How do you cover a few exposed hydrophobic side chains when charged groups surround them? That is the problem at this site on 30S ribosomal protein S24e from Nitrososphaerota, where leucines on a loop and a phenylalanine on a helix sit among lysines, arginines and acidic residues.

The target sequence is: MEFIETNQTYNKLLKRHELHALIEFEQSPPTRKEMAQAIASRFNVPENHVVILKMECLFGSRRMRVHSHIYDNADDMRRFERGYILKRNELVQ

The starting design, a 72-residue minibinder that meets the site with helices 1 and 3, is: SEEFDEDELLIIDFFRVVKERVPMSPKAKEKFERMKKKYLKKLKEAKKSGKDVEDVFEEMQKEVFKLIDEIQ

Predicted starting complex, target first:
Amino acid sequence: MEFIETNQTYNKLLKRHELHALIEFEQSPPTRKEMAQAIASRFNVPENHVVILKMECLFGSRRMRVHSHIYDNADDMRRFERGYILKRNELVQ
Amino acid sequence: SEEFDEDELLIIDFFRVVKERVPMSPKAKEKFERMKKKYLKKLKEAKKSGKDVEDVFEEMQKEVFKLIDEIQ
């Protein structure tokens, strides 16, 4: 997959990066896990600090919009992310 | 006012996220609302006196996290 556009800001009070990306995939859309791994690799952070909030395929294209939070530490991640999002990302039991 | 500056928006957003993500009683909500007003005022005072706004953010973070821990 390829990152076509990235827009990120750092929220210093919540200690997280807030990322909006446009990606292009070759054959099939990436899974949530694959997307988290790609973001972790690109930003050189642990995969378990990456939260995927939303993945939306653009109709009629091989492009996807991704909304993600990248936390400095897992404690703040567990504090400020909704529990169902953490479960969906397999970051809590 | 017509607009909030960037630092004010950071404080407003911080308390919005806390309110949305931390379960709390109506009394706790009132405490966080008073705390938000307190720190918006401290931010204005720091800017007028030329003090470092990062000190305001650090103090606010500590007080907020302490209160979150107390209500959990």

All structures and binding effects here are computed predictions, not experimental measurements. Each mutant is made from the current lead and compared with it.

On binder helix 3, p.Phe57Leu is predicted to bind better. The phenylalanine rests against target Lys12 and Leu13, whereas leucine only grazes them. Binder Ile68 gains contact with target Phe80 as binder Phe65 leaves target Arg79, so the contacts offer no clear explanation. This mutant becomes the current lead.

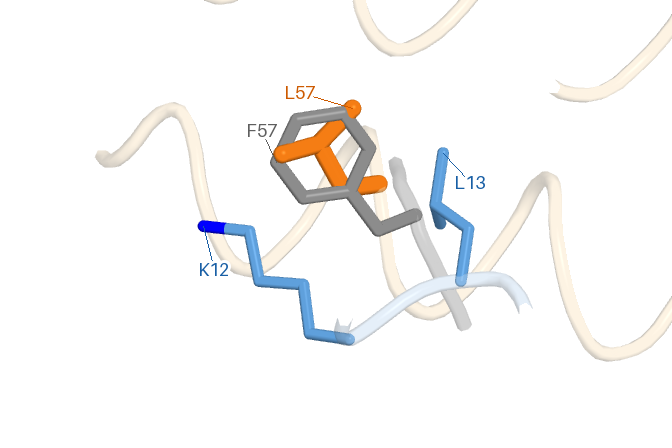
The p.Phe57Leu mutation beside target Lys12 and Leu13, with the old side chain gray, the new one orange and target residues blue. The close-ups each come from a single predicted structure, whose polar contacts are dashed; the discussion ignores those that don't recur across predictions.

Combining p.Asp13Tyr, p.Phe14Lys, p.Arg21Glu and p.Glu54Asp makes the modelled interaction much weaker, with no reliable binding pose. In the lead, Phe14 covers target Leu13 and Leu14, and Arg21 hydrogen-bonds to the backbone of target Phe80. Charging the first position or reversing the second could be costly, though neither change is isolated.

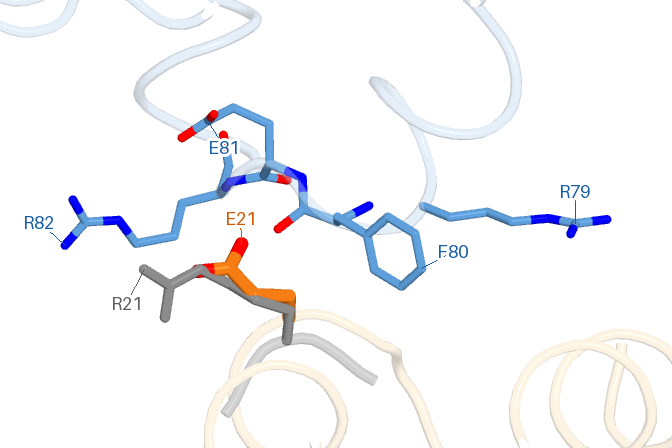
The p.Arg21Glu mutation with target Arg79, Phe80, Glu81 and Arg82.

On helix 1, p.Phe14Tyr has a negative predicted effect. Tyrosine still covers both target leucines and also reaches target Phe80, and new salt bridges appear elsewhere. However, binder Gln61 loses its hydrogen bond to the backbone of target Lys12, and binder Arg21 and Phe65 lose some packing. Accommodating the hydroxyl may shift the interface unfavorably.

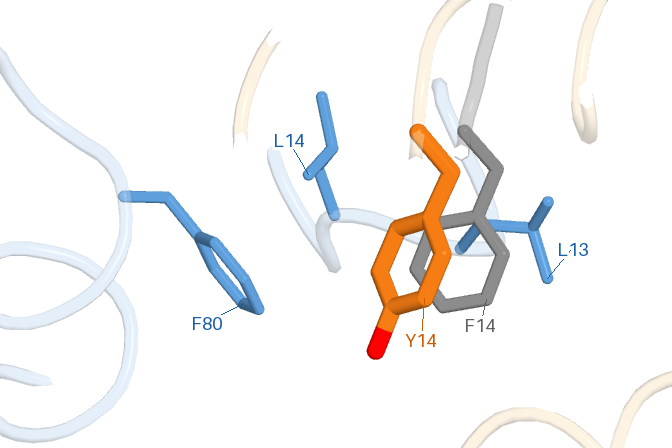
The p.Phe14Tyr mutation with target Leu13, Leu14 and Phe80.

The mutant carrying p.Asp13His, p.Phe14Tyr, p.Glu54Arg and p.Phe65Leu is predicted to bind far worse and cannot be placed with confidence. Besides repeating the tyrosine, it replaces the acid paired with target Lys12 by a positive charge and removes a ring from target Lys15 and Phe80. Any of these may contribute.

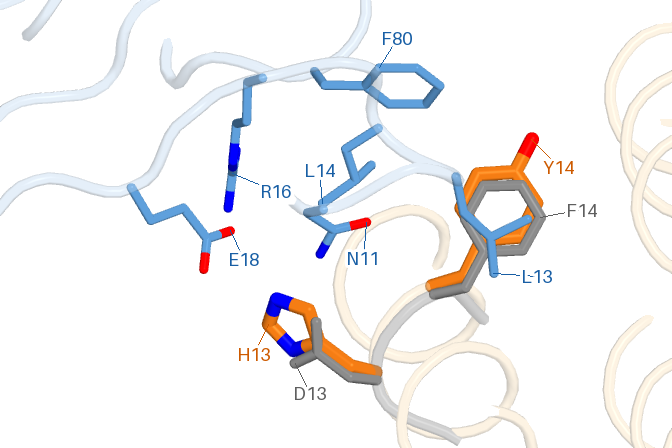
The p.Phe14Tyr and p.Asp13His mutations with target Asn11, Leu13, Leu14, Arg16, Glu18 and Phe80.

By itself, p.Arg21Pro is predicted to be strongly deleterious, leaving the pose uncertain. Proline cannot reproduce arginine's hydrogen bond or its long reach across target Phe80 and Arg82, and it may also distort helix 1.

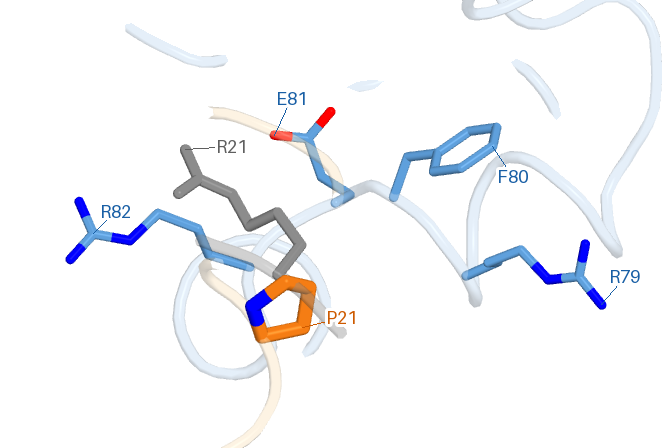
The p.Arg21Pro mutation beside target Arg79 through Arg82.

With p.Asp13Leu and p.Phe14Leu, the modelled interaction gets far weaker, and no dependable complex emerges. Binder Asp13 only brushes target Asn11 and Leu14, so losing the broad Phe14 ring over the target leucines is the likelier cause, although the two effects cannot be separated.

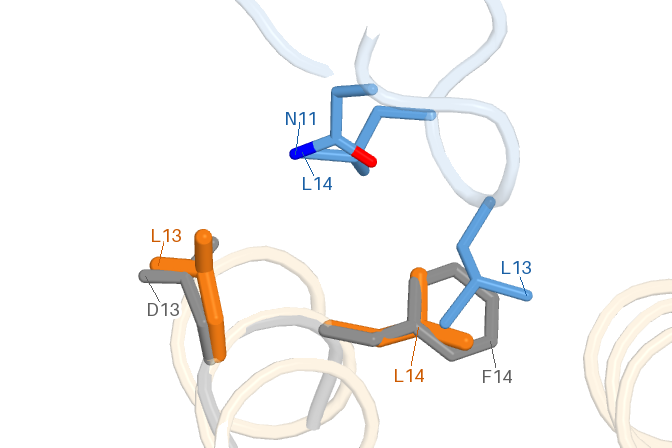
The p.Phe14Leu and p.Asp13Leu mutations overlaid on the lead's pose, with target Asn11, Leu13 and Leu14.

Pairing p.Leu10Tyr with p.Phe65Tyr has a strongly negative predicted effect and gives no trustworthy pose. In the lead, Leu10 touches target Leu13, and Phe65 lies against target Lys15 and Phe80. These spots may not accommodate extra bulk or a polar hydroxyl.

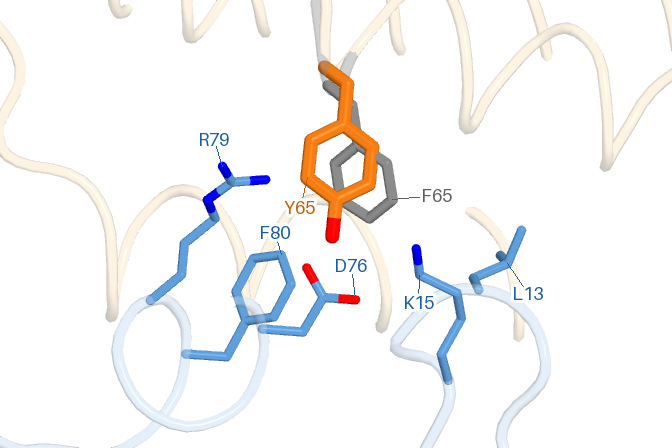
The p.Phe65Tyr mutation overlaid on the lead's pose, with target Leu13, Lys15, Asp76, Arg79 and Phe80.

The helix 1 mutant p.Val18Ser is predicted to bind worse. Both side chains only skim target Phe80, and contacts elsewhere are both gained and lost, so the cause is unclear. Valine may help support the binder's own hydrophobic packing.

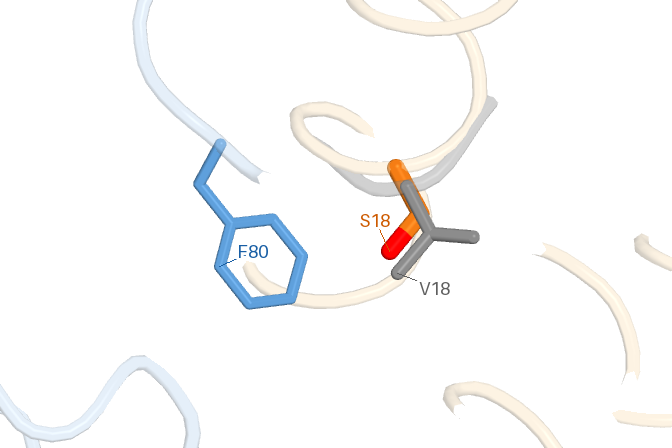
The p.Val18Ser mutation next to target Phe80.

Together, p.Glu54Gln and p.Ile68Asp on helix 3 are predicted to be roughly neutral. Binder position 54 loses its salt bridge to target Lys12, but binder Asp7 forms one. Position 68 trades packing against target Arg79 and Phe80 for a salt bridge to that arginine. The exchanges seem to cancel, and the current lead stays.

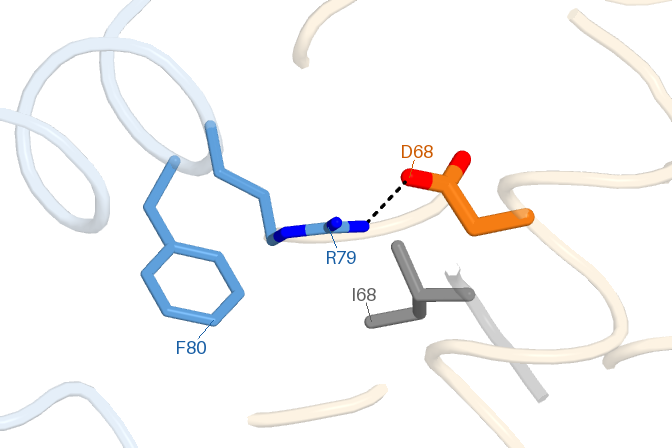
The p.Ile68Asp mutation with target Arg79 and Phe80.

On helix 3, p.Gln61Glu makes the modelled interaction much weaker, with no settled pose. Glutamine hydrogen-bonds to the backbone of target Lys12 and Leu13. Glutamate has nearly the same shape but cannot donate hydrogen bonds, and its charge probably sits poorly beside backbone carbonyls.

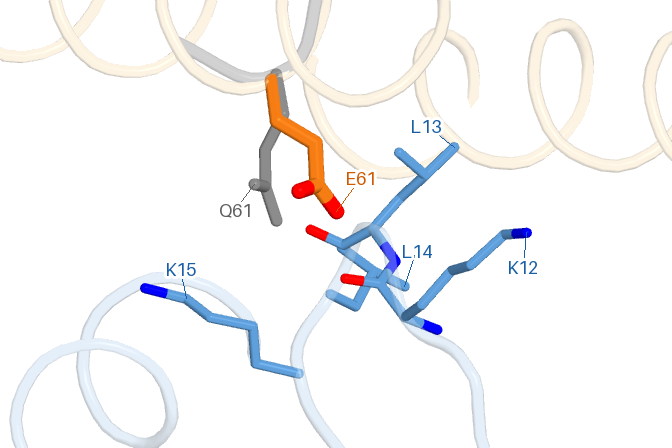
The p.Gln61Glu mutation overlaid on the lead's pose, with target Lys12 through Lys15.

The combination of p.Leu10Ile, p.Phe14Leu, p.Arg21Gln and p.Glu54His is predicted to be highly deleterious. No reliable pose remains to inspect, but it alters the cover over the target leucines, the grip on target Phe80 and the pairing with target Lys12 all at once.

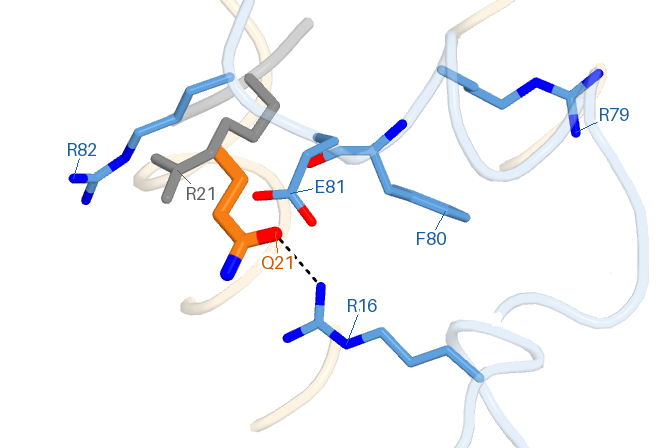
The p.Arg21Gln mutation with target Arg16 and Arg79 through Arg82.

For p.Leu10Phe with p.Arg21Leu, the predicted effect is sharply negative and the placement uncertain. Leucine's side chain cannot hydrogen-bond to the backbone of target Phe80 as arginine does, while the new ring may crowd target Leu13.

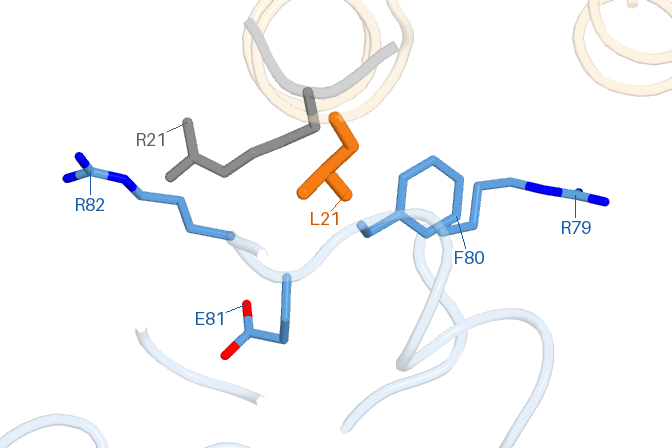
The p.Arg21Leu mutation overlaid on the lead's pose, with target Arg79 through Arg82.

With p.Ile11Val and p.Gln61Arg, the modelled interaction gets stronger. Binder position 11 hardly meets target Leu13 either way. Binder Arg61 loses the backbone hydrogen bond to target Lys12 but keeps the one to Leu13, and it adds a salt bridge to target Asp76 and packing against target Lys15, despite that lysine's like charge. Arginine plausibly drives the gain, though it is not tested alone. Both mutations enter the current lead.

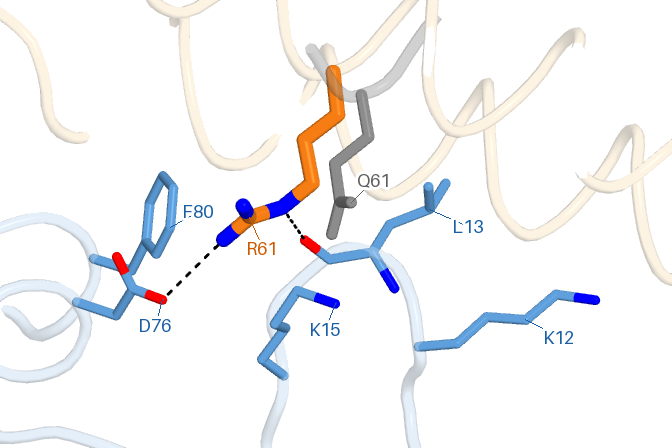
The p.Gln61Arg mutation with target Lys12, Leu13, Lys15, Asp76 and Phe80.

Near the start of helix 1, p.Asp7Lys is predicted to be deleterious. In the current lead, Asp7 forms a salt bridge with target Lys12. Lysine puts a positive charge there instead, probably turning attraction into repulsion.

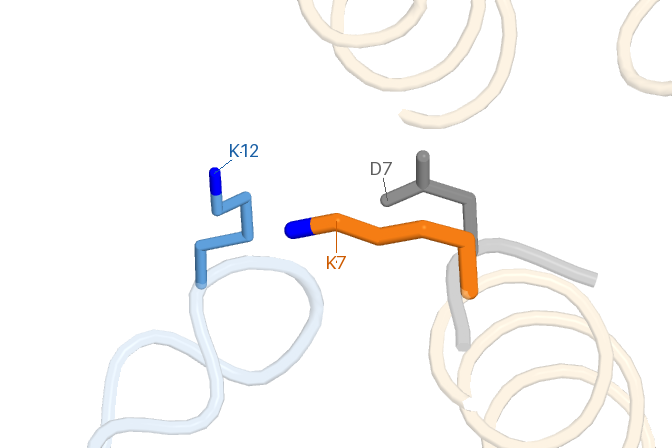
The p.Asp7Lys mutation beside target Lys12.

The helix 3 mutant p.Met60Ile is predicted to bind better and becomes the current lead. Both side chains press against target Leu13, but the less flexible isoleucine may give it a firmer seat. Binder Leu10 also moves its contact from target Lys12 to Leu13, while binder Asp7 loses its salt bridge.

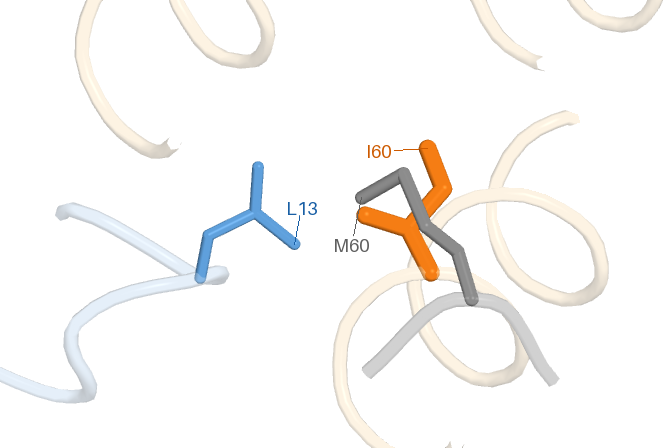
The p.Met60Ile mutation beside target Leu13.

Introducing p.Glu6Lys, p.Asp7Tyr, p.Glu54Asp and p.Leu57Phe has a positive predicted effect, and all four carry forward. Binder Lys6 makes no lasting target contact, Tyr7 grazes target Lys12, and Asp54 preserves the salt bridge to that lysine. The restored Phe57 covers target Lys12 and Leu13, where leucine covered only Leu13. Since leucine was favored earlier, either the preference depends on its neighbors or the other mutations supply the gain.

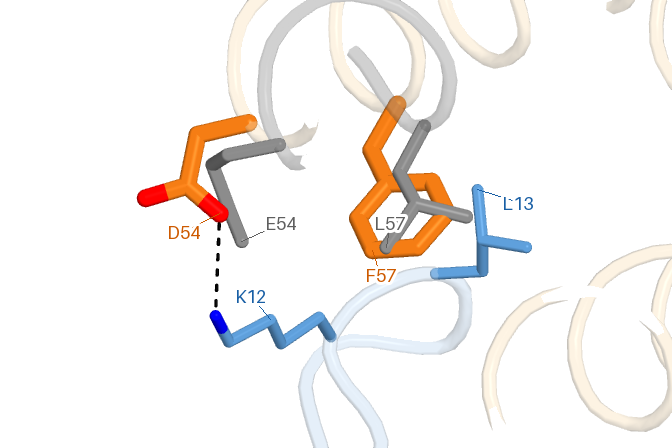
The p.Leu57Phe and p.Glu54Asp mutations with target Lys12 and Leu13.

A mutant with p.Asp13His, p.Arg21Tyr, p.Arg61Glu and p.Ile68Trp is predicted to bind far worse, without a credible pose. The lead's Arg21 now hydrogen-bonds to the backbone of target Arg78, Arg79 and Glu81, and its Arg61 pairs with target Asp76. Removing both arginines probably explains much of the loss.

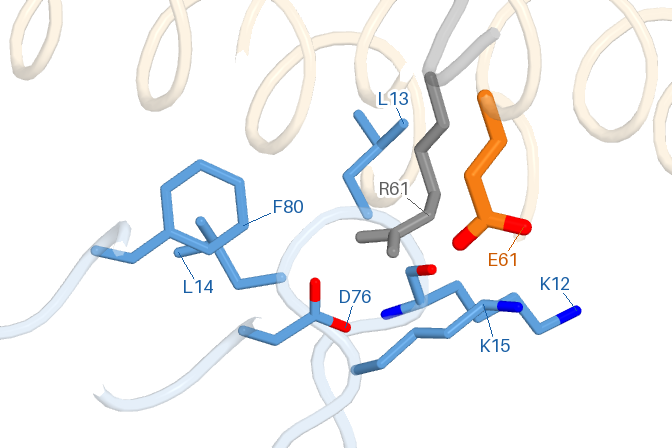
The p.Arg61Glu mutation overlaid on the lead's pose, with target Lys12 through Lys15, Asp76 and Phe80.

After p.Leu10Phe, p.Phe14Trp, p.Arg21Glu and p.Phe65Trp, the modelled interaction gets much weaker and its geometry is unresolved. Binder Phe14 and Phe65 both already contact target Phe80, so tryptophans may overfill the space, and glutamate cannot donate arginine's hydrogen bonds.

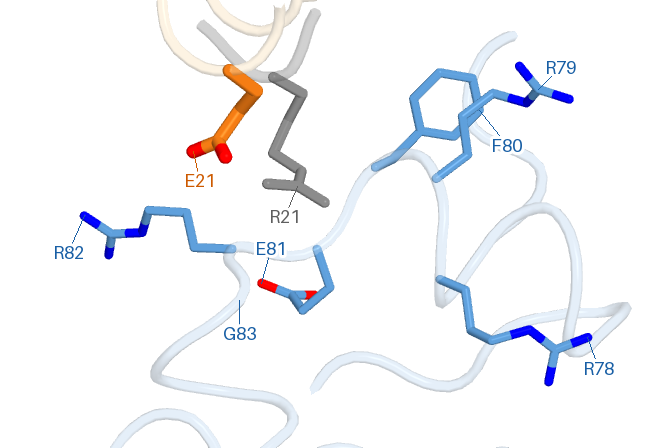
The p.Arg21Glu mutation overlaid on the lead's pose, with target Arg78 through Gly83.

On helix 1, p.Leu10Glu is predicted to be strongly deleterious. Leucine lightly touches target Asn11 and Leu13, and glutamate lightly touches target Lys12 and Leu13. That hardly explains so large an effect, though a charge may be poorly tolerated beside the hydrophobic cluster.

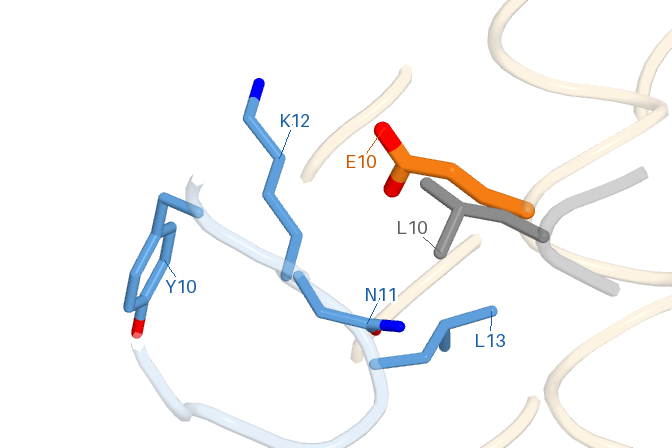
The p.Leu10Glu mutation with target Tyr10, Asn11, Lys12 and Leu13.

The best design overall carries p.Glu6Lys, p.Asp7Tyr, p.Ile11Val, p.Glu54Asp, p.Met60Ile and p.Gln61Arg, with position 57 back at phenylalanine. It is predicted to bind far better than the starting design, through a confidently modelled interface.

Its sequence is: SEEFDKYELLVIDFFRVVKERVPMSPKAKEKFERMKKKYLKKLKEAKKSGKDVDDVFEEIRKEVFKLIDEIQ

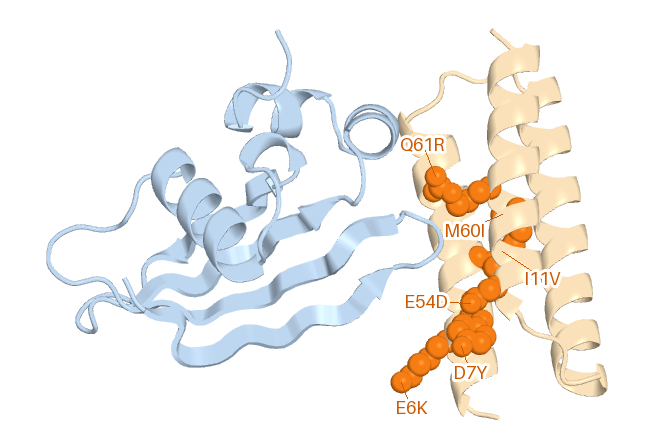
The final complex, with the target pale blue, the binder pale orange and side chains that differ from the start as orange spheres.

The predictions favor a hydrophobic center over target Leu13, Leu14 and Phe80. Binder Val11, Phe14, Phe57 and Ile60 surround the first, Phe14 and Val17 cover the second, and Phe14, Val17 and Phe65 meet the third. Binder position 14 does best with phenylalanine and 60 with isoleucine, while 57 accepts leucine or phenylalanine.

Around that center, they favor hydrogen-bond donors that reach the target backbone: arginine at binder position 21, and glutamine or arginine at 61, where arginine also pairs with target Asp76. Acids at binder positions 54 and 58 complement target Lys12 and Lys15, although the bridge from 54 appears replaceable.

The predictions argue against proline at binder position 21, glutamate at 10 or 61, lysine at 7, serine at 18 and tyrosine at 14. Every mutant that replaces binder Leu10, Phe14, Arg21 or Phe65 is predicted to bind worse, so these are best kept, bearing in mind that much of that evidence, and all of it for Phe65, comes from combined mutations.